Side-chain recognition between a minibinder and a cupin domain

The target was a cupin type-2 domain-containing protein from the Terrabacteria group, possibly a single domain of it: MSKVQVVCLDQVEGFQHGKDHYWYRPLLFGQNLFTYVAHVPPGGDMPADGHAEKEEFELGLFMLEGELEITCESERFNISPESAMLIPLGMSFGVKNHGEVTASFVLTFYPTPGIESLEWLRQRFAARGAALKSPEELKAMRVIDNQG

The starting design was a 63-residue minibinder: SKPLFERTYDSLEEIEAAAKRFLRRFFAHLGLEFAEDGSDPQDAEIYRRLLERMARANARRRR

Folding the sequences together gives this model.
């Protein structure tokens, strides 16, 4: 039987999306929903090669901080804090931060394959030897950090 | 198109193809590459459980 999950964001480290300047802190691991908070430093984008594939999910987005250009298929949206966005299943999804402050947003995926926990992700990333970012490091990201 | 568990499939081959496509996209959102060849035990377990869920959902829809 599933139980209520309560997660404090400041207790979750940042995981990097590949080599992109796009980091996420996973929060909620449901049977059908997966939720994380994304962080995009100044100059960051995802995907970096500009070729976003069509998604297998319906995505719910809520903008927390900063400003982002979000691209769905050929359409671009400038999204600011306290805006919500529904990205229909089957559309591509990309982000770019043209601003000077780190942008952040909540993203929820429907459906998910049922990854059970944050510990699963930690183990998967540890096997790769990946360095993660602390909440403090995520808040401190700037254009200079794009070298890393 | 419909969400993964709401689709009707005509064969196990279709279920497997859909599951692999789905996992490639999900893992890509995590910044990971899904190990389709079974070389990663954690990936293989997720795949096995996903196939089971899809097969059960498909059987219910075909009735």
């Amino acid at each position: 039987m599933s139980k209520v999950q309560v997660v404090c964001l400041d207790q979750v480290e940042g995981f990097q999306h590949g080599k992109d300047h796009y980091w996420y802190r996973p929060l909620l691991f449901g049977q059908n929903l997966f939720t994380y908070v994304a962080h995009v430093p100044p100059g960051g984008d995802m995907p970096a090669d500009g070729h976003a594939e069509k998604e297998e999910f319906e995505l719910g987005l809520f903008m927390l901080e900063g400003e982002l250009e979000i691209t769905c298929e050929s359409e671009r949206f400038n999204i600011s804090p306290e805006s919500a966005m529904l990205i229909p299943l089957g559309m591509s999804f990309g982000v770019k931060n043209h601003g000077e402050v780190t942008a952040s947003f909540v993203l929820t995926f429907y459906p998910t394959p049922g990854i059970e926990s944050l510990e699963w992700l930690r183990q998967r990333f540890a096997a790769r030897g990946a360095a993660l970012k602390s909440p403090e490091e995520l808040k401190a990201m700037r254009v200079i950090d794009n070298q890393g | 198109s419909k969400p993964l568990f709401e689709r009707t499939y005509d064969s196990l081959e279709e279920i497997e193809a859909a599951a692999k496509r789905f996992l490639r996209r999900f893992f890509a959102h995590l910044g990971l590459e899904f190990a389709e060849d079974g070389s990663d035990p954690q990936d293989a377990e997720i795949y096995r459980r996903l196939l089971e869920r899809m097969a059960r959902a498909n059987a219910r829809r075909r009735r």

The site combined a hydrophobic surface around the target's Tyr24, Phe34, Phe57 and Phe109 with two loops, an acidic one from Glu53 to Glu56 and a proline-rich one from Pro111 to Glu116. Beside them lay a target helix bearing Trp120, Arg124 and Arg128. The binder met this site with its N-terminal tail, two helices and the loop between them. All structures and binding effects here are computed estimates that experiments would have to confirm.

Swaps, always in the binder, were made on the best sequence so far, called the working design, and judged against it. They came in pairs, so an outcome could seldom be assigned to one alone.

The first design combined Leu30Ala and Arg53Pro. Leu30, in the first helix, rested against the target's Tyr24 and Phe34, while Arg53, in the second, hydrogen-bonded to the target backbone at Gln31, Thr112 and Pro113. The pair was predicted to weaken binding greatly. Alanine kept only a backbone hydrogen bond to Tyr24, and proline made no lasting contact. Lost hydrophobic packing, lost hydrogen bonds and a helix strained by proline could all have contributed.

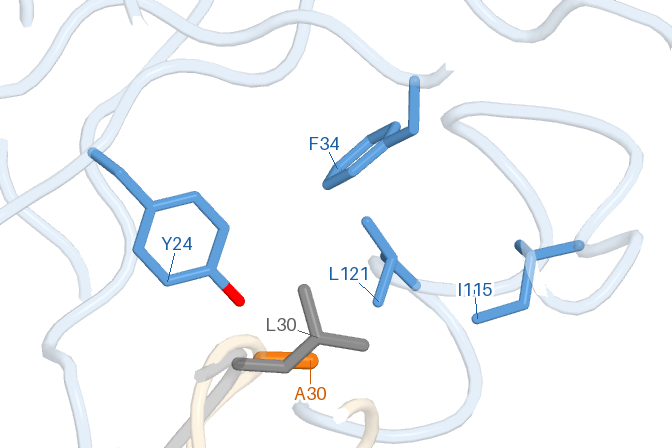
Leu30Ala near the target's Tyr24 and Phe34, with the old side chain gray, the new one orange and target residues blue. In every panel, a dashed line is a polar contact in that particular model; some don't hold up in repeat predictions, and the text doesn't count them.

Phe22Trp and Leu30Pro both altered the first helix. Phe22 bridged the target's Glu56 and Phe57 and its Pro111 to Pro113 stretch, and Leu30 lay on Tyr24 and Phe34. This design ranked far worse. Tryptophan, though larger, lost Pro111 and Thr112, while proline gave up both aromatic partners and touched the target's Lys19 instead. Proline also lacks the amide hydrogen that a helix needs, so it may have distorted the backbone.

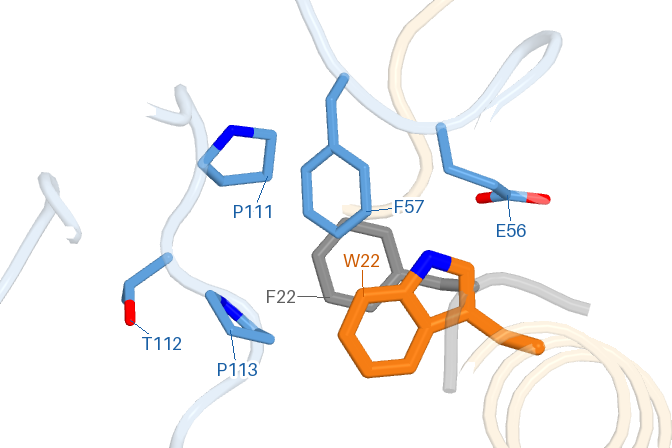
Phe22Trp among the target's Glu56, Phe57 and Pro111 to Pro113.

Pro3Lys changed a tail residue lying on the target's Leu89 and Tyr110, and Phe22Asp replaced the ring between the two target loops. The modelled interaction became much weaker. Lysine retained only Tyr110, aspartate just grazed Pro113, and the binder's Arg21 lost its salt bridge to Glu56. A carboxylate probably suited neither the nonpolar surface nor the acidic loop beside it.

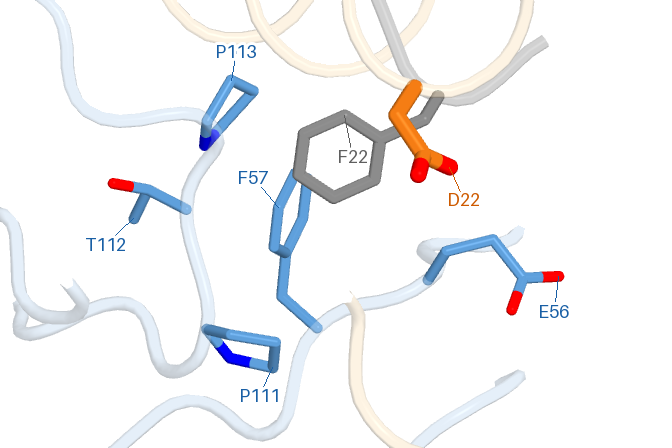
Phe22Asp with the target's Glu56, Phe57 and Pro111 to Pro113.

Phe5His and Leu23Ile came next, where Phe5 in the tail covered the target's Pro111 and Leu23 in the first helix met Pro113. The design was predicted to bind worse. Histidine stayed on Pro111 and hydrogen-bonded to Tyr110, but the binder's Glu6 lost its own bond to that tyrosine, and isoleucine hardly reached Pro113. The new hydrogen bond thus looked more like an exchange than a gain.

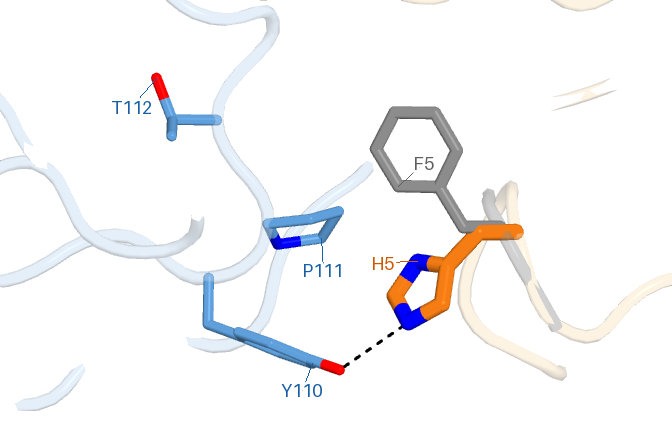
Phe5His beside the target's Tyr110, Pro111 and Thr112.

Arg25Tyr removed a first-helix arginine that lay along the target's acidic loop and formed salt bridges with Glu53 and Glu55. Its companion, Glu33Gln, changed a loop residue bonded through the backbone to the target's Arg124. Predicted binding was about the same, and the working design stood. Tyrosine lay against Ala52, Glu53 and Glu56, and glutamine kept the backbone bond. The ring's broad contact may have made up for the missing charge.

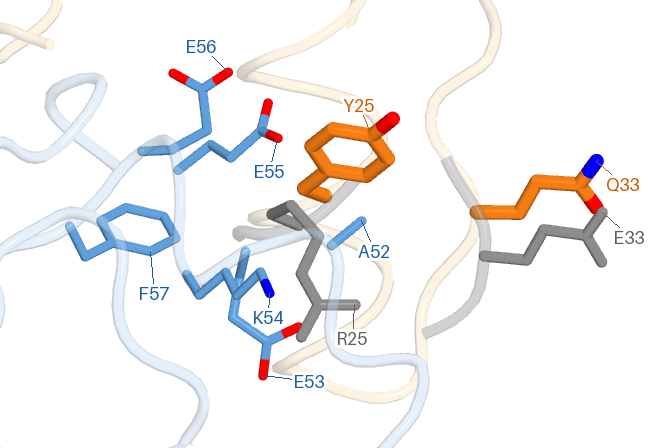
Arg25Tyr and Glu33Gln, with the target's Ala52 to Phe57 drawn.

Phe26Tyr was paired with Glu33Asp. Phe26, in the first helix, touched the target's Phe34, Phe57, Thr112, Pro113 and Ile115, while Glu33 made its backbone bond to Arg124. The design ranked about level and was not kept. Tyrosine held both aromatic partners and hydrogen-bonded to Glu116, but the binder's Arg49 lost its salt bridge to that glutamate, perhaps cancelling the gain. Aspartate preserved the bond to Arg124, as expected of a backbone contact.

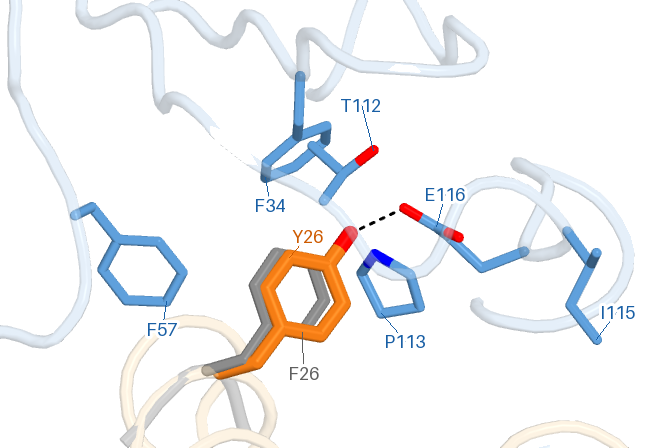
Phe26Tyr among the target's Phe34, Phe57, Pro113 and Glu116.

Ser1Met and Pro3Asn both lay in the tail, where Ser1 only brushed the target's Leu89 and Pro3 sat on Leu89 and Tyr110. They were predicted to strengthen binding, and both entered the working design. Methionine settled on Leu89 and Gly90, and asparagine moved to Pro111, although the binder's Glu6 lost its hydrogen bond to Tyr110. A long nonpolar side chain plausibly covered the leucine better than serine had, and removing proline may have freed the tail to adjust.

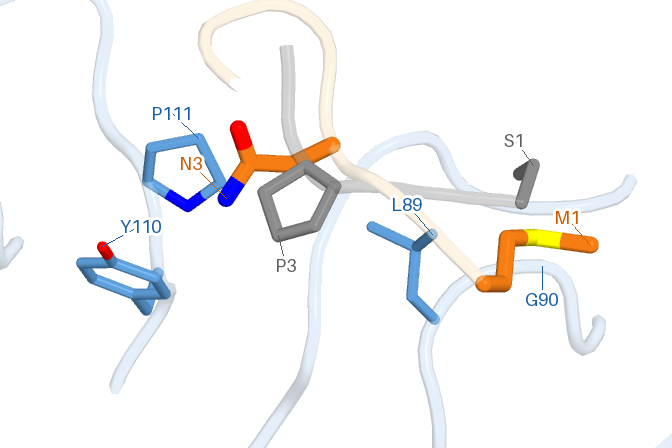
Ser1Met and Pro3Asn near the target's Leu89, Gly90, Tyr110 and Pro111.

Asn3Ser and Phe26Ile followed. Asn3 touched the target's Pro111, and Phe26 now reached Phe109 as well as its earlier partners. The modelled interaction was essentially unchanged, and neither swap was adopted. Serine made only glancing contacts, and isoleucine kept just Phe57, Phe109 and Pro113. The binder's Leu30, Leu32 and Ile46 found additional contacts, which may have compensated for the smaller side chains.

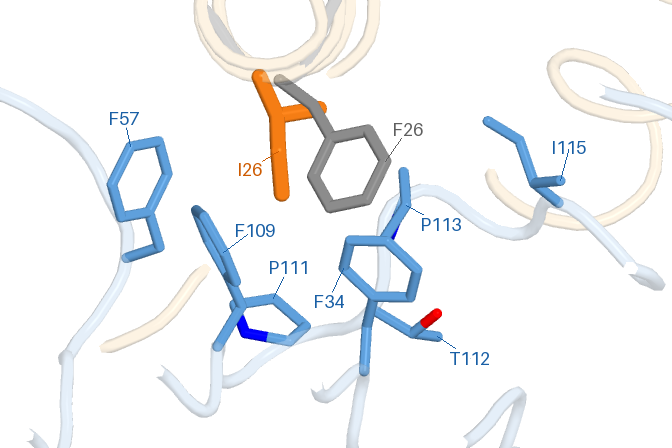
Phe26Ile with the target's Phe34, Phe57, Phe109 and Pro113.

Arg25Asn and Leu30Gly shortened the arginine paired with the target's Glu53 and Glu55 and the leucine nestled against Tyr24, Phe34 and now Tyr36. By the model, this design was far less likely to bind. Asparagine hydrogen-bonded to Glu55 and the backbone of Glu56, whereas glycine kept only the backbone bond to Tyr24. Since the salt bridges had proved dispensable with tyrosine, the vacated aromatic patch was the stronger suspect.

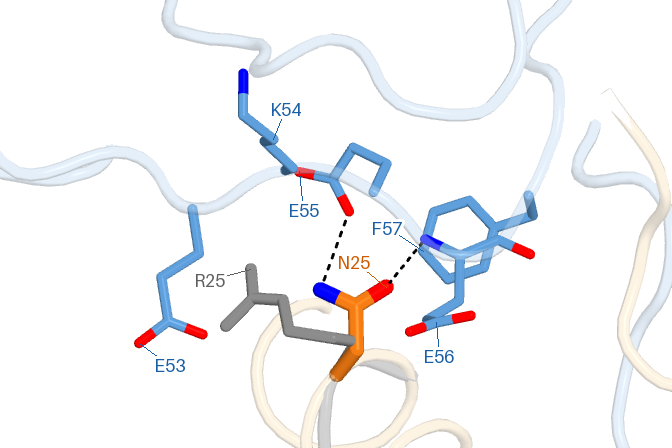
Arg25Asn along the target's Glu53 to Phe57.

Phe5Leu and Phe22Val made two aromatic residues aliphatic. Both had touched the target's Pro111, and Phe22 also met Glu56, Phe57, Thr112 and Pro113. The design ranked worse. Leucine stayed on Pro111, but valine kept only Glu56 and Phe57, apparently too short to span the two loops.

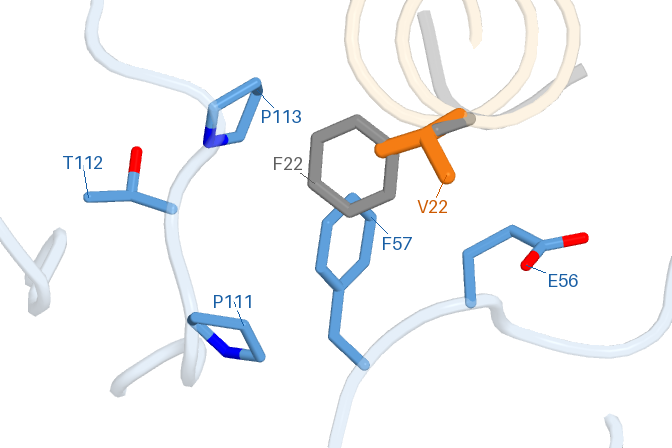
Phe22Val with the target's Glu56, Phe57 and Pro111 to Pro113.

Phe22Ile changed the same bridging residue, together with Phe27Tyr at a first-helix ring that leaned on the target's Trp120. The pair was predicted to weaken binding. Tyrosine maintained that contact, while isoleucine, like valine, lost Pro111 through Pro113. Flat aromatic faces stack well on proline rings, and a branched aliphatic side chain was probably a poor substitute here.

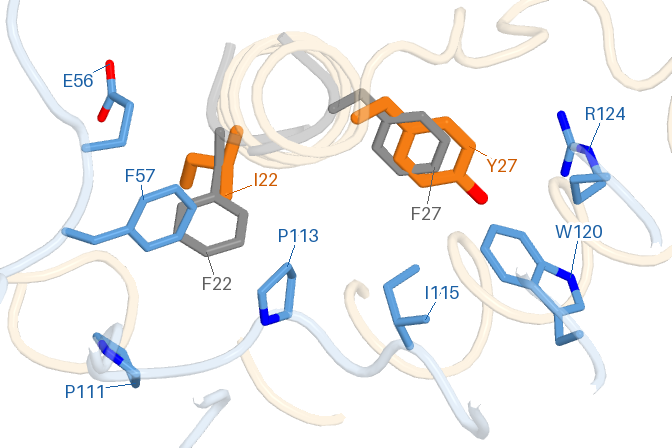
Phe22Ile and Phe27Tyr with the target's Glu56, Phe57, Pro111, Pro113 and Trp120.

Arg49Lys and Leu50Ser altered the second helix. Arg49 formed a salt bridge with the target's Glu116, and Leu50 had no persistent contact. The design was predicted to bind better and became the working design. Lysine kept the salt bridge, and serine lightly touched Pro113. The binder's Gln42 gained contact with Arg124, and its Arg53 traded a bond to the Pro113 backbone for one to Asn32. The helix may have seated differently, but these small changes did not clearly explain the gain.

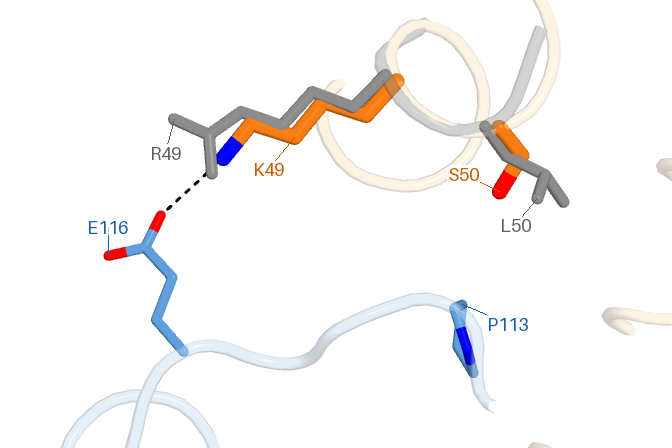
Arg49Lys and Leu50Ser beside the target's Pro113 and Glu116.

Phe5Gly and Arg25Ala trimmed the ring on the target's Pro111 and the arginine that lay on Glu53 and Glu56 and paired with Glu55. The modelled interaction grew far weaker. Glycine made no lasting contact, and alanine touched only Glu56. Both swaps gave up interface surface, and glycine probably loosened the tail as well.

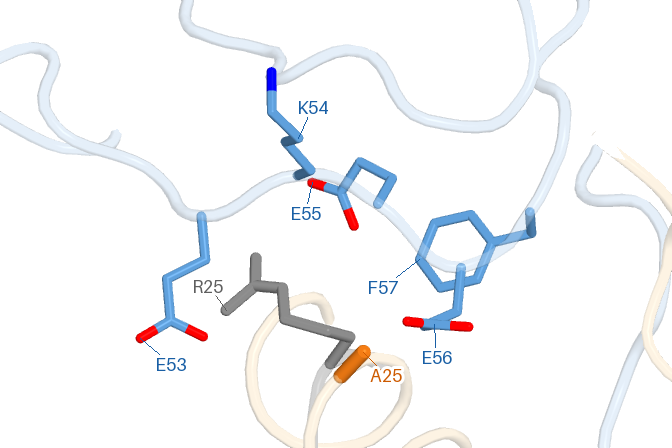
Arg25Ala beside the target's Glu53 to Phe57.

Phe22Thr was combined with His29Gly. Phe22 spanned the target's Glu56 and proline-rich loop, and His29, also in the first helix, sat among Phe57, Phe93 and Phe109. The design ranked far worse. The binder shifted on the target, with threonine against Glu55 to Phe57, glycine bonded to the backbone of Gly18, and the tail's Met1 and Asn3 losing their contacts. The two rings had probably helped hold the helix in position.

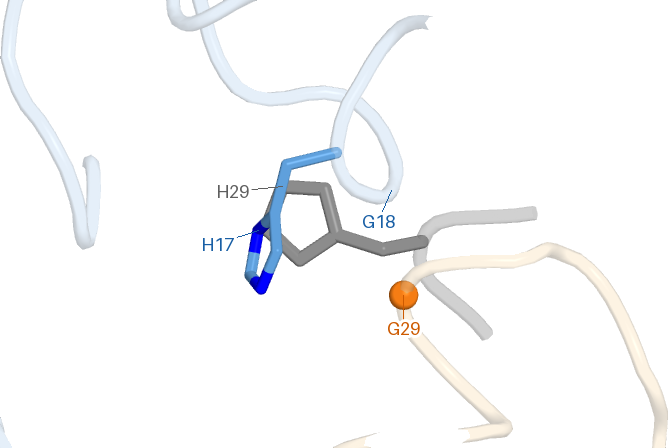
His29Gly near the target's His17 and Gly18, with the old binder overlaid on the new pose.

Leu30Lys placed a charge where leucine had met the target's Tyr24 and Phe34, and Asp40Glu lengthened a loop residue salt-bridged to Arg124. Binding was predicted to be much worse. Glutamate preserved the salt bridge, while lysine touched His17 and Tyr24 but left Phe34. The likelier cause was a charged side chain on a hydrophobic patch.

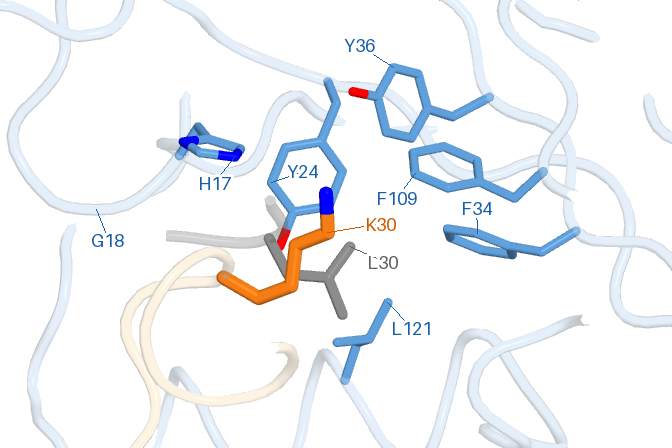
Leu30Lys near the target's His17, Tyr24 and Phe34.

Leu30Phe enlarged the residue on Tyr24 and Phe34, while Leu32Gly removed a loop side chain lying across the target's Arg124, Phe125 and Arg128. By the model, the design was less likely to bind. Phenylalanine kept both aromatic partners and reached Ile115 and Leu121, but its backbone bonded to Arg124 instead of Tyr24. Glycine made only a backbone bond to Arg124. Either the bare target helix or crowding by the larger ring could have been responsible.

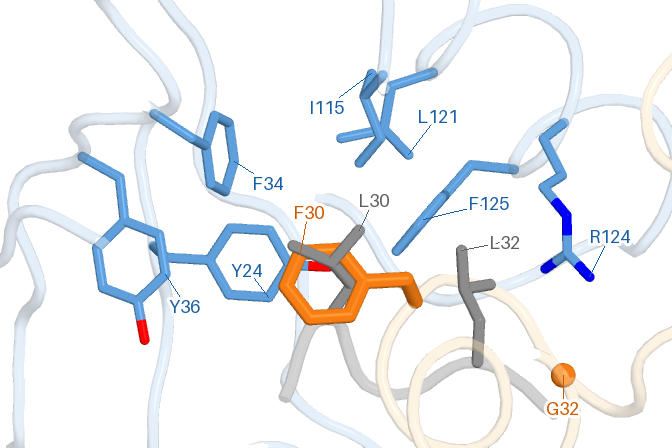
Leu30Phe and Leu32Gly among the target's Tyr24, Phe34, Leu121, Arg124 and Phe125.

Arg21Tyr and Ile46Pro changed one residue in each helix. Arg21 was salt-bridged to the target's Glu56, and Ile46 touched Pro113, Ile115 and Trp120. The design ranked worse. Tyrosine lay on Glu56 and hydrogen-bonded to the backbone of Lys54, while proline retained only Trp120. Losing the charge pair may have mattered, as may a proline that covered less surface and disturbed its helix.

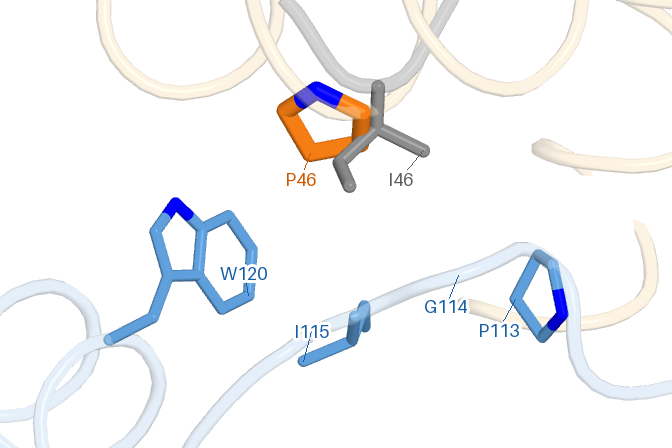
Ile46Pro with the target's Pro113, Ile115 and Trp120.

Phe5Met and Phe26Leu replaced the ring on the target's Pro111 and the ring touching Phe34, Phe57, Phe109, Thr112 and Pro113. They were predicted to weaken binding sharply. Methionine scarcely reached Pro111, and leucine kept only Phe57 and Pro113. Because isoleucine had been tolerated at position 26, losing that ring was an incomplete explanation. The tail swap, or leucine's failure to reach Phe109, may have made the difference.

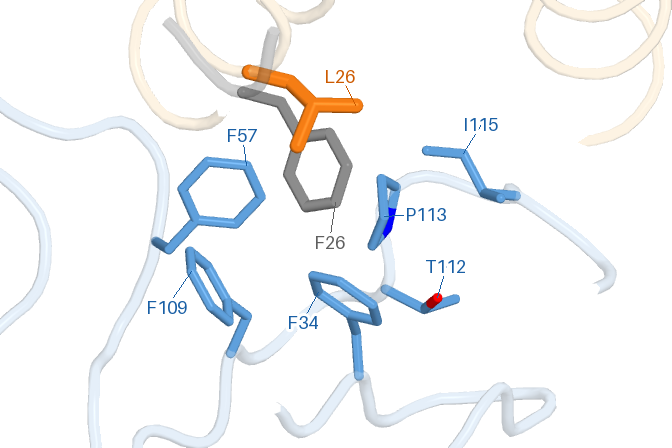
Phe26Leu among the target's Phe34, Phe57, Phe109 and Pro113.

The best design overall carried Ser1Met, Pro3Asn, Arg49Lys and Leu50Ser, and was predicted to bind better than the start, with a confidently modelled interface: MKNLFERTYDSLEEIEAAAKRFLRRFFAHLGLEFAEDGSDPQDAEIYRKSLERMARANARRRR

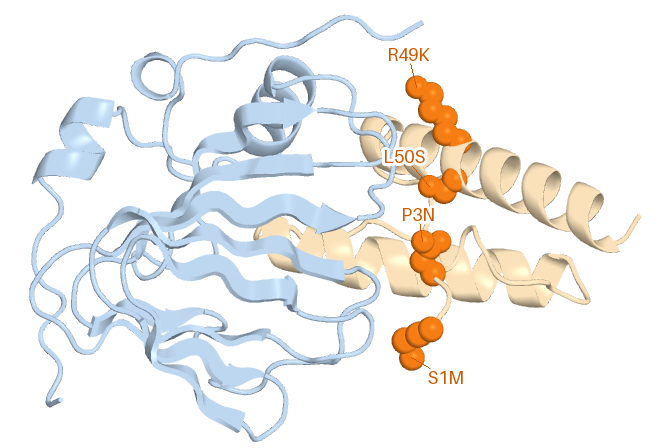
The final complex, with the target pale blue, the binder pale orange and the side chains that differ from the start as orange spheres.

For this target, the predictions favored an interface carried by the binder's first helix, with Phe22 spanning the two target loops and Leu30 on Tyr24 and Phe34. They also favored Phe5 in the tail, against Pro111. Every design that replaced any of these ranked worse, though always with a second swap present. Position 26 accepted phenylalanine, tyrosine or isoleucine, and position 25 a large side chain, arginine or tyrosine. With less evidence, the model favored keeping His29 among the target's aromatic rings and nonpolar Leu32 and Ile46 against its helix.

Around that core, the favored design placed positive side chains at 21 and 49, facing the target's Glu56 and Glu116, and acidic ones at 40 and 43, facing Arg124. Position 33 bonded through its backbone and tolerated similar polar residues. The predicted gains came at the edges, from Met1 with Asn3 and from Lys49 with Ser50. The predictions argued against proline in the helices, glycine or alanine in place of large contact residues, and charges on the hydrophobic surfaces.